# A helical minibinder against a capsid protein

The target is a capsid protein from an unidentified source, and the sequence shown may be just one domain of it.

Target sequence: MPRRGYKRPRRTKRKYSVQQKAFGFDAAKDTTSQIEVVPSTTTEGTRKVKNITVSATCGPPEAEAPLYWAIVYVPEGTSPGGLNIATTAGQSTGLYEPNQFVMNCGVIDPSAGPIRFWSPLARNLNDGDRIYLLIRHLATVTIPIRTLIRYAIAY

Starting binder, a three-helix design of 71 residues: QDFKAFFLAYFNMSNKDDLKYLKKFLKNLERQYERVERSPSPSPKIERAEKEFLEAQMEVTREAIEELESQ

Here is the predicted structure of the unmutated complex.
Amino acid sequence: MPRRGYKRPRRTKRKYSVQQKAFGFDAAKDTTSQIEVVPSTTTEGTRKVKNITVSATCGPPEAEAPLYWAIVYVPEGTSPGGLNIATTAGQSTGLYEPNQFVMNCGVIDPSAGPIRFWSPLARNLNDGDRIYLLIRHLATVTIPIRTLIRYAIAY
Amino acid sequence: QDFKAFFLAYFNMSNKDDLKYLKKFLKNLERQYERVERSPSPSPKIERAEKEFLEAQMEVTREAIEELESQ
């Protein structure tokens, strides 16, 4: 029988588990899509997340259709639905609504082969905190995107 | 309008941790920009979009760093 009352130490010997999920969406023209990468939890304490990688494929892309992206930390109480990517130089960006923070960002050509969105930064998350991927493009058509989201998390 | 929200987000972290984070992020953006300059997209539209976006993000990040250092 397993031991009753055994409790694992919280701050030492925590082990990362790899989380993986598939998610598909249609990226509408000139609209910021907000994709949940790491959800909030009801589990008390700080989670640590690292090695965020989102592999993606796009439907037949238009030539020269830049895809803008960002991975953002979204603290508890902040709505992800208002997050926006500025797409022109000198434009003020909506990436930084109160209580959010960019972990990585860039622009890619979705027609140039395999797509990867990733963050070099690890992040501590309180139970209500989340991490989102933002995507925006200026092509004249909706681009279907399929993703495989992967990250390591320790509770 | 917009970049002020970035400064407000740092209230959830200590100033030293925020500053270290932003400097690392800025360095990462600068390395990205250097890679774009060395190996630009064959599409001028993509090259321009990527450079302009990275320049805007570097500008915002530098402003946030200056603000935190002034405190």

The site centers on the target strand from Met103 to Ile108, with Tyr68 nearby. Around it lie Tyr96 and loop residues including Glu64 to Pro66, Glu97 to Val102, Asp109 and Leu121.

All structures and changes in binding described here come from prediction, not measurement. Each variant carries one edit to the binder and is compared with the baseline, the best design so far.

## The helices facing the central strand

Q: What happens with isoleucine in place of Ala49, in the binder's third helix?

A: This edit is predicted to impair binding. Alanine rests against the target's Pro66, whereas isoleucine reaches Tyr68 and Val107 and the binder shifts. The larger side chain may keep the helix from sitting as it did, so touching more residues need not mean a better fit.

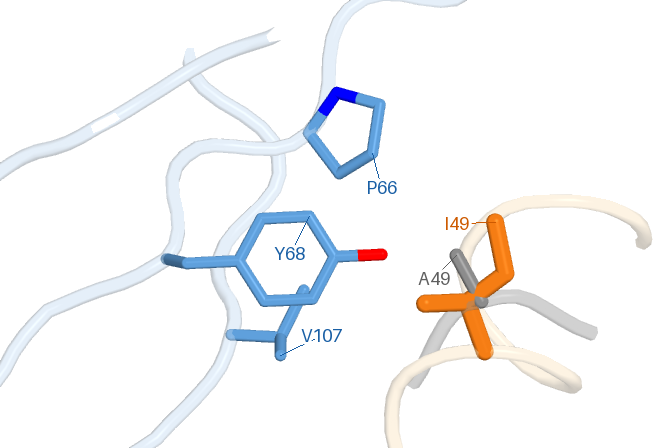
Isoleucine in place of Ala49 near Pro66, Tyr68 and Val107, with the old side chain gray, the new one orange and target residues blue. These views use one predicted model apiece and draw its polar contacts as dashes; only those that persist from model to model count as bonds in the text.

Q: How does phenylalanine in place of Leu29, in the second helix, fare?

A: It is expected to hurt badly. Leucine only grazes the target's Cys105, and the ring makes fuller contact. However, the binder moves, and its Tyr21 loses a hydrogen bond to the backbone of target Val102. The added bulk probably disturbs the neighboring contacts.

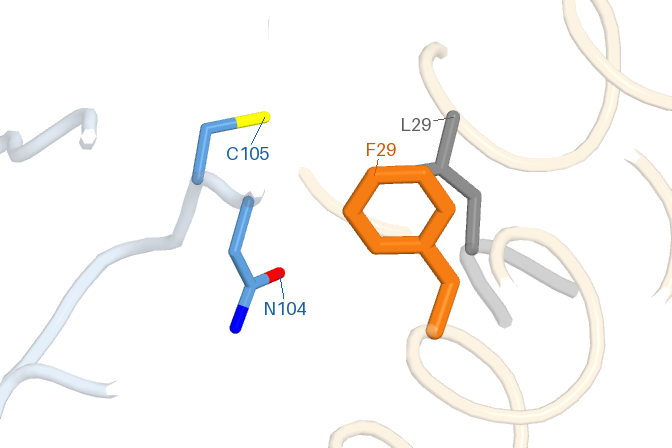
Phenylalanine in place of Leu29, beside target Asn104 and Cys105.

Q: What about leucine in place of Glu50, in the third helix?

A: The change is computed to be strongly unfavorable. Leucine keeps glutamate's contact with the target's Val107 and adds Ile108, a seemingly good hydrophobic match. Yet the helix shifts, separating binder Ala49 from target Pro66 and binder Phe53 from target Cys105, which may outweigh the local gain.

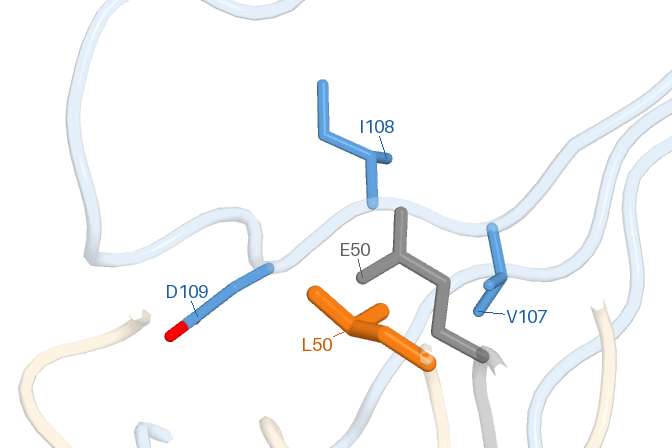
Leucine in place of Glu50, with target Val107, Ile108 and Asp109.

## Aromatic side chains near Tyr96

Q: Does tyrosine in place of Phe3, in the first helix, make a difference?

A: Predicted binding stays about the same, so the baseline stands. Phenylalanine brushes the target's Tyr96, and tyrosine brushes Thr93 instead as the binder shifts. With such light contact either way, the added hydroxyl seems to matter little.

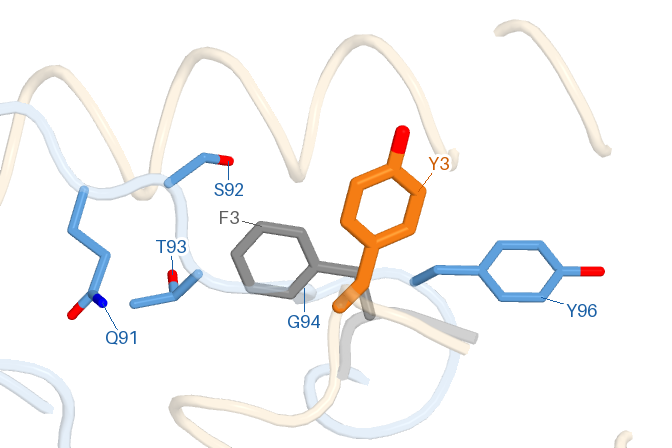
Tyrosine in place of Phe3, near target Ser92, Thr93 and Tyr96.

Q: And histidine in place of Phe25, in the second helix?

A: This edit is expected to be roughly neutral and is not kept. Phenylalanine lies against the target's Val102, Met103 and Asn104, while the smaller, more polar histidine forms a hydrogen bond to target Tyr96. The new bond may make up for the lost packing.

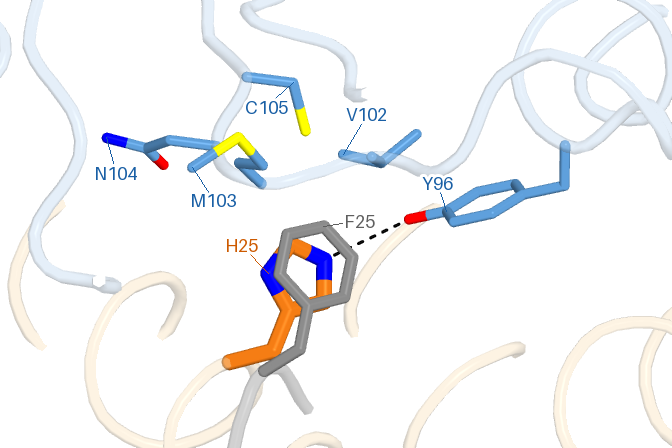
Histidine in place of Phe25, with target Tyr96, Val102, Met103 and Asn104.

## The surface from Pro66 to Cys105 and Val107

Q: What comes of aspartate in place of Glu50?

A: It is predicted to impair binding severely. Both acids touch the target's Val107, but with the shorter one the binder shifts and its Ile46 leaves target Ala65. Negative charge alone is evidently not enough. Glutamate's length or greater preference for helices may matter, though the contacts do not settle this.

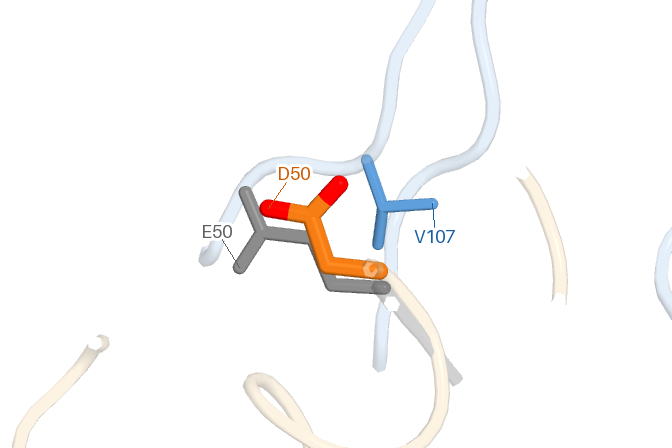
Aspartate in place of Glu50, next to target Val107.

Q: How does the third helix respond to threonine in place of Phe53?

A: This variant is computed to be highly unfavorable, and it yields no reliable bound arrangement. In the baseline, the ring spans the target's Tyr68, Ile85, Cys105, Gly106 and Val107. Glycine has no side chain, so it can leave room for a ring to lie close against a strand. Small, polar threonine probably cannot cover that surface.

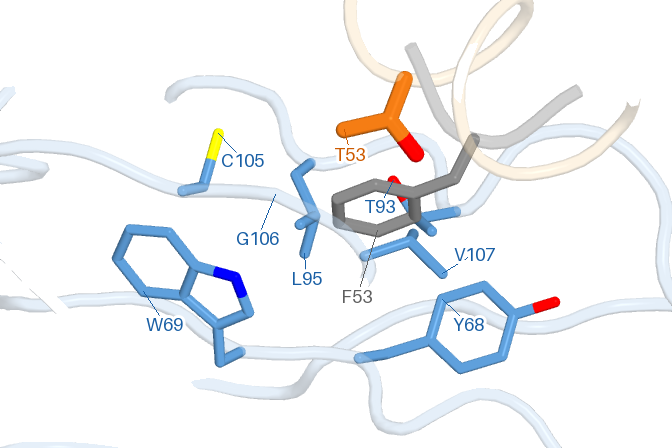
Threonine in place of Phe53, with target Tyr68, Cys105, Gly106 and Val107.

Q: What does methionine in place of Phe53 do?

A: It too is expected to hurt greatly. Methionine keeps the target's Gly106 and Val107 but loses Tyr68, Ile85 and Cys105. The binder shifts and gains hydrogen bonds to target Gln100, which do not compensate. The patch appears to need a broad, flat side chain as well as a hydrophobic one.

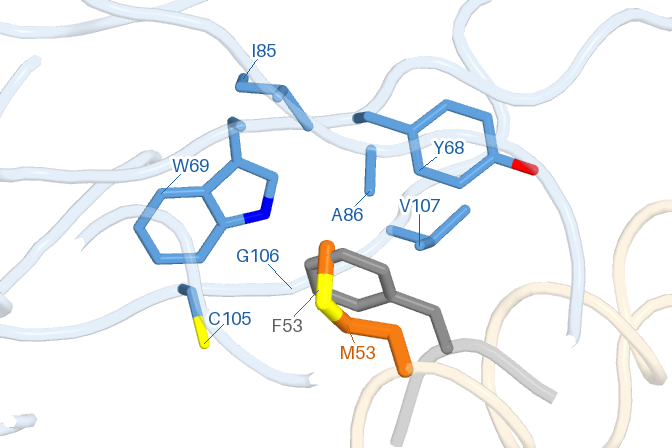
Methionine in place of Phe53, among target Tyr68, Ile85, Cys105, Gly106 and Val107.

Q: What is the effect of threonine in place of Ile46, early in the third helix?

A: The edit is predicted to impair binding. Isoleucine contacts the target's Glu64, Ala65, Pro66 and Asp109, while threonine, in a shifted binder, holds only the last two. Both side chains branch near the backbone, so the loss likely reflects threonine's shorter reach and smaller nonpolar surface.

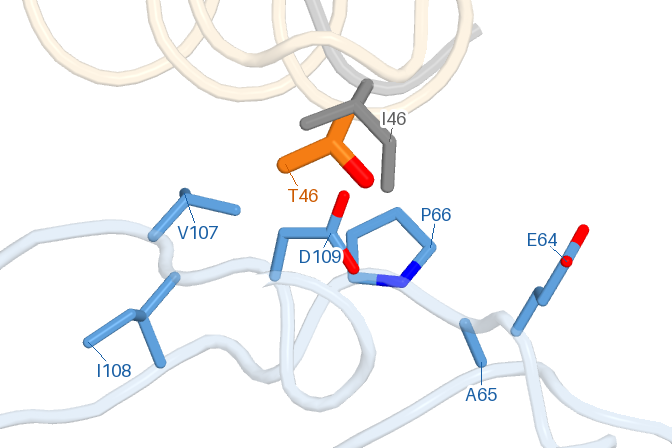
Threonine in place of Ile46, with target Glu64, Ala65, Pro66 and Asp109.

Q: Back in the second helix, what follows from tryptophan in place of Leu29?

A: The result is computed to be very unfavorable. Like phenylalanine, tryptophan presses on the target's Cys105 and moves the binder. Binder Phe25 comes away from target Val102, and binder Phe53 from target Tyr68. Together, the two variants suggest that an aromatic ring is too bulky here.

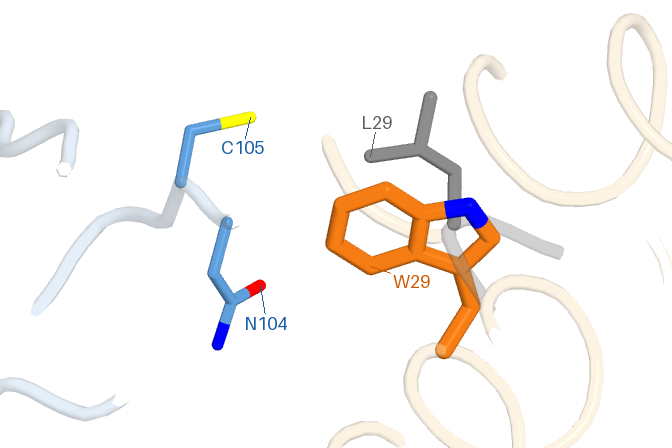
Tryptophan in place of Leu29, beside target Asn104 and Cys105.

Q: Where does phenylalanine in place of Glu50 lead?

A: It is expected to hurt a great deal. Glutamate sits against the target's Val107, but with phenylalanine the model finds no dependable placement, leaving no contacts to compare. The position seems to favor glutamate's combination of a slim, flexible chain and a charged tip, which none of the three replacements offers.

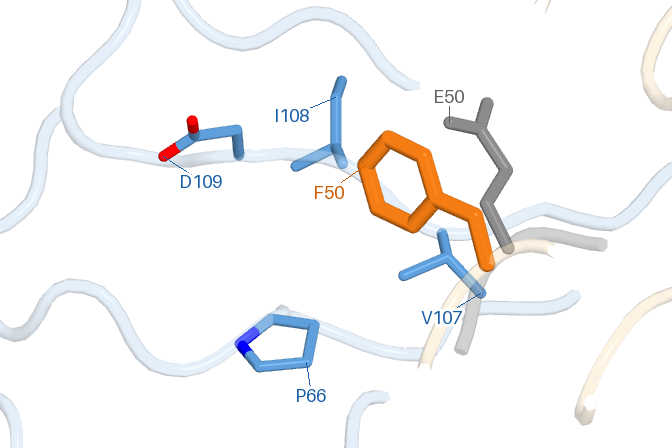
Phenylalanine in place of Glu50, near target Pro66, Val107, Ile108 and Asp109.

Q: How does valine in place of Ala49 compare with the baseline?

A: It is predicted to impair binding sharply. As with isoleucine, contact moves from the target's Pro66 to Tyr68 and Val107, and the binder shifts. Even modest extra bulk seems hard to fit, although the contacts do not explain why valine fares worse than the larger isoleucine.

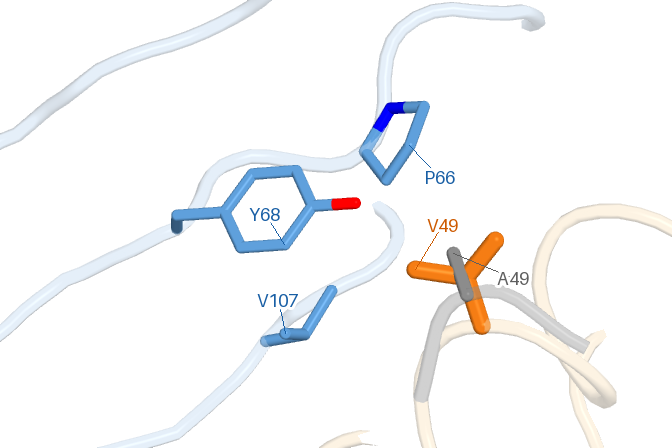
Valine in place of Ala49, with target Pro66, Tyr68 and Val107.

Q: What if the edit is lysine in place of Ala49?

A: This is computed to be strongly unfavorable. Lysine retains the contact with the target's Pro66, while farther along the helix binder Val60 loses target Tyr96. These small changes hardly explain the outcome. Every replacement here is larger than alanine, so limited room is a plausible cause, and lysine also brings a charge near nonpolar residues.

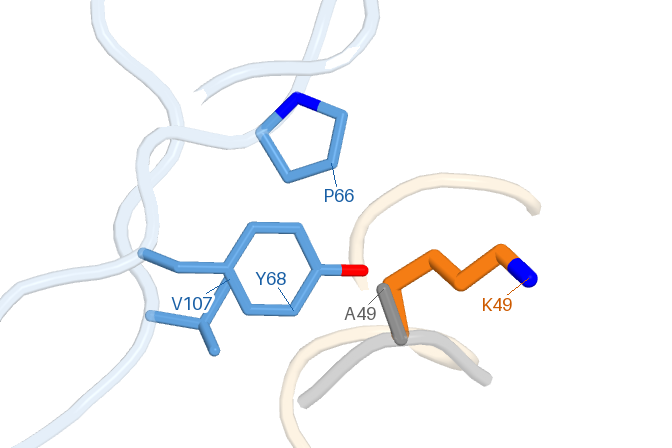
Lysine in place of Ala49, with target Pro66, Tyr68 and Val107.

## The edges of the interface

Q: What does asparagine in place of Tyr10, in the first helix, bring?

A: It is predicted to improve binding, and this variant becomes the baseline. Tyrosine has no consistent contact with the target, whereas asparagine touches Pro75. The binder repositions, and its Tyr21 gains contact with target Arg123. Removing a large ring may allow a better overall fit, so the benefit need not come from asparagine's own contact.

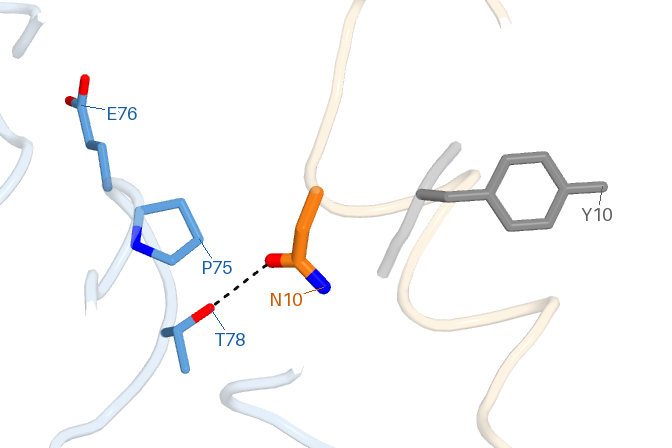
Asparagine in place of Tyr10 near target Pro75, Glu76 and Thr78, with the old binder laid onto the new pose.

Q: With Asn10 carried forward, what happens with aspartate in place of Ala56, in the third helix?

A: The edit is expected to hurt substantially. Alanine skims the target's Gly90, while aspartate finds no stable partner. The binder shifts, its Phe53 loses target Ile85, and its Tyr21 loses target Arg123. An unpaired charge may be costly this close to the hydrophobic patch, and aspartate also suits a helix less well than alanine.

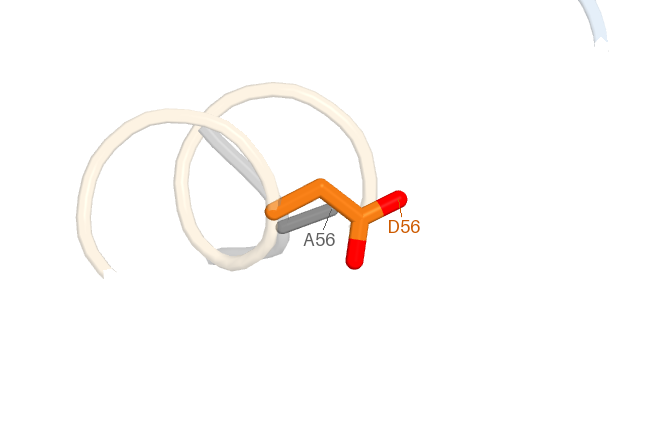
Aspartate in place of Ala56, with the old binder laid onto the new pose and no target residue close enough to draw.

Q: On the same baseline, how does leucine in place of Ser14, in the loop after the first helix, fare?

A: It is predicted to improve binding, and the edit is kept. Serine makes no lasting target contact, but leucine reaches Pro98 and Gln100, plausibly burying nonpolar surface against the proline ring and the glutamine's carbon chain. Binder Leu22 also meets target Gln100, binder Phe25 meets target Asn99, and binder Gln57 forms a hydrogen bond to Asn99. Binder Val60 loses target Tyr96, so that contact appears dispensable.

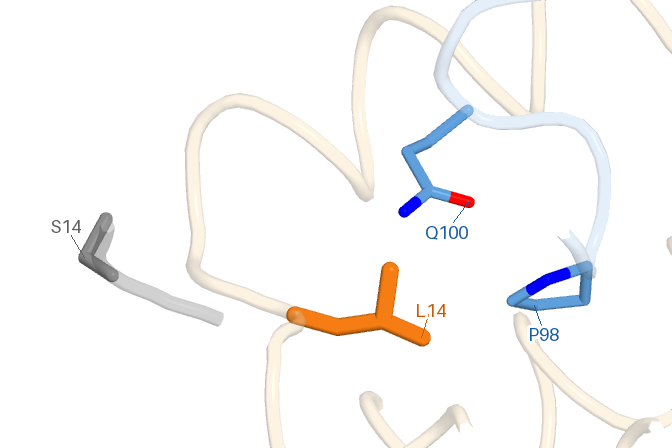
Leucine in place of Ser14 beside target Pro98 and Gln100, with the old binder laid onto the new pose.

## The interface as a whole

The best design carries asparagine in place of Tyr10 and leucine in place of Ser14. It is predicted to bind far better than the starting design, and its interface is modelled with confidence.

Final sequence: QDFKAFFLANFNMLNKDDLKYLKKFLKNLERQYERVERSPSPSPKIERAEKEFLEAQMEVTREAIEELESQ

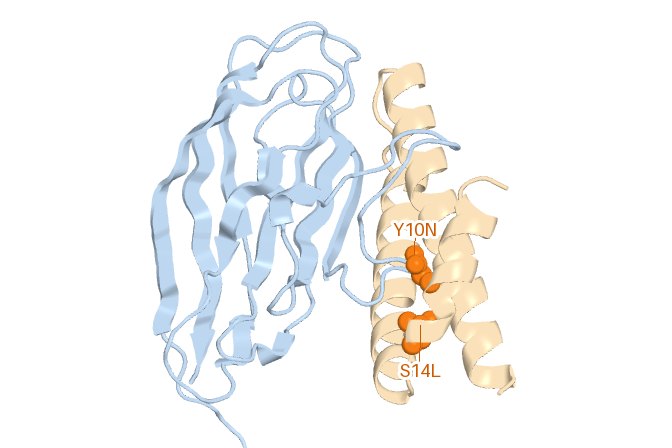
The whole final complex, with the target pale blue, the binder pale orange and the side chains that differ from the start as orange spheres.

The predictions favor a third helix fitted closely to the target's central strand and the loop around Pro66. On the binder, that means a broad aromatic ring at Phe53 over target Gly106 and its neighbors, a sizable hydrophobic side chain at Ile46, a small one at Ala49, and glutamate at position 50.

They also favor covering the target loop from Pro98 to Gln100, with a nonpolar side chain at binder position 14 and hydrogen bonds from binder Gln57 and Thr61 to target Asn99. In the second helix, Tyr21 bonds to the backbone of target Val102, while Asn28 and Gln32 bond to target Asn104, though these binder residues are not tested by edits. Position 10 does better with asparagine than tyrosine, and positions 3 and 25 each tolerate the other ring tried.

The changes computed to be unfavorable, and so the ones to avoid, are extra bulk at binder positions 29 and 49, smaller side chains at 46 and 53, a hydrophobic or shorter replacement for Glu50, and aspartate at 56.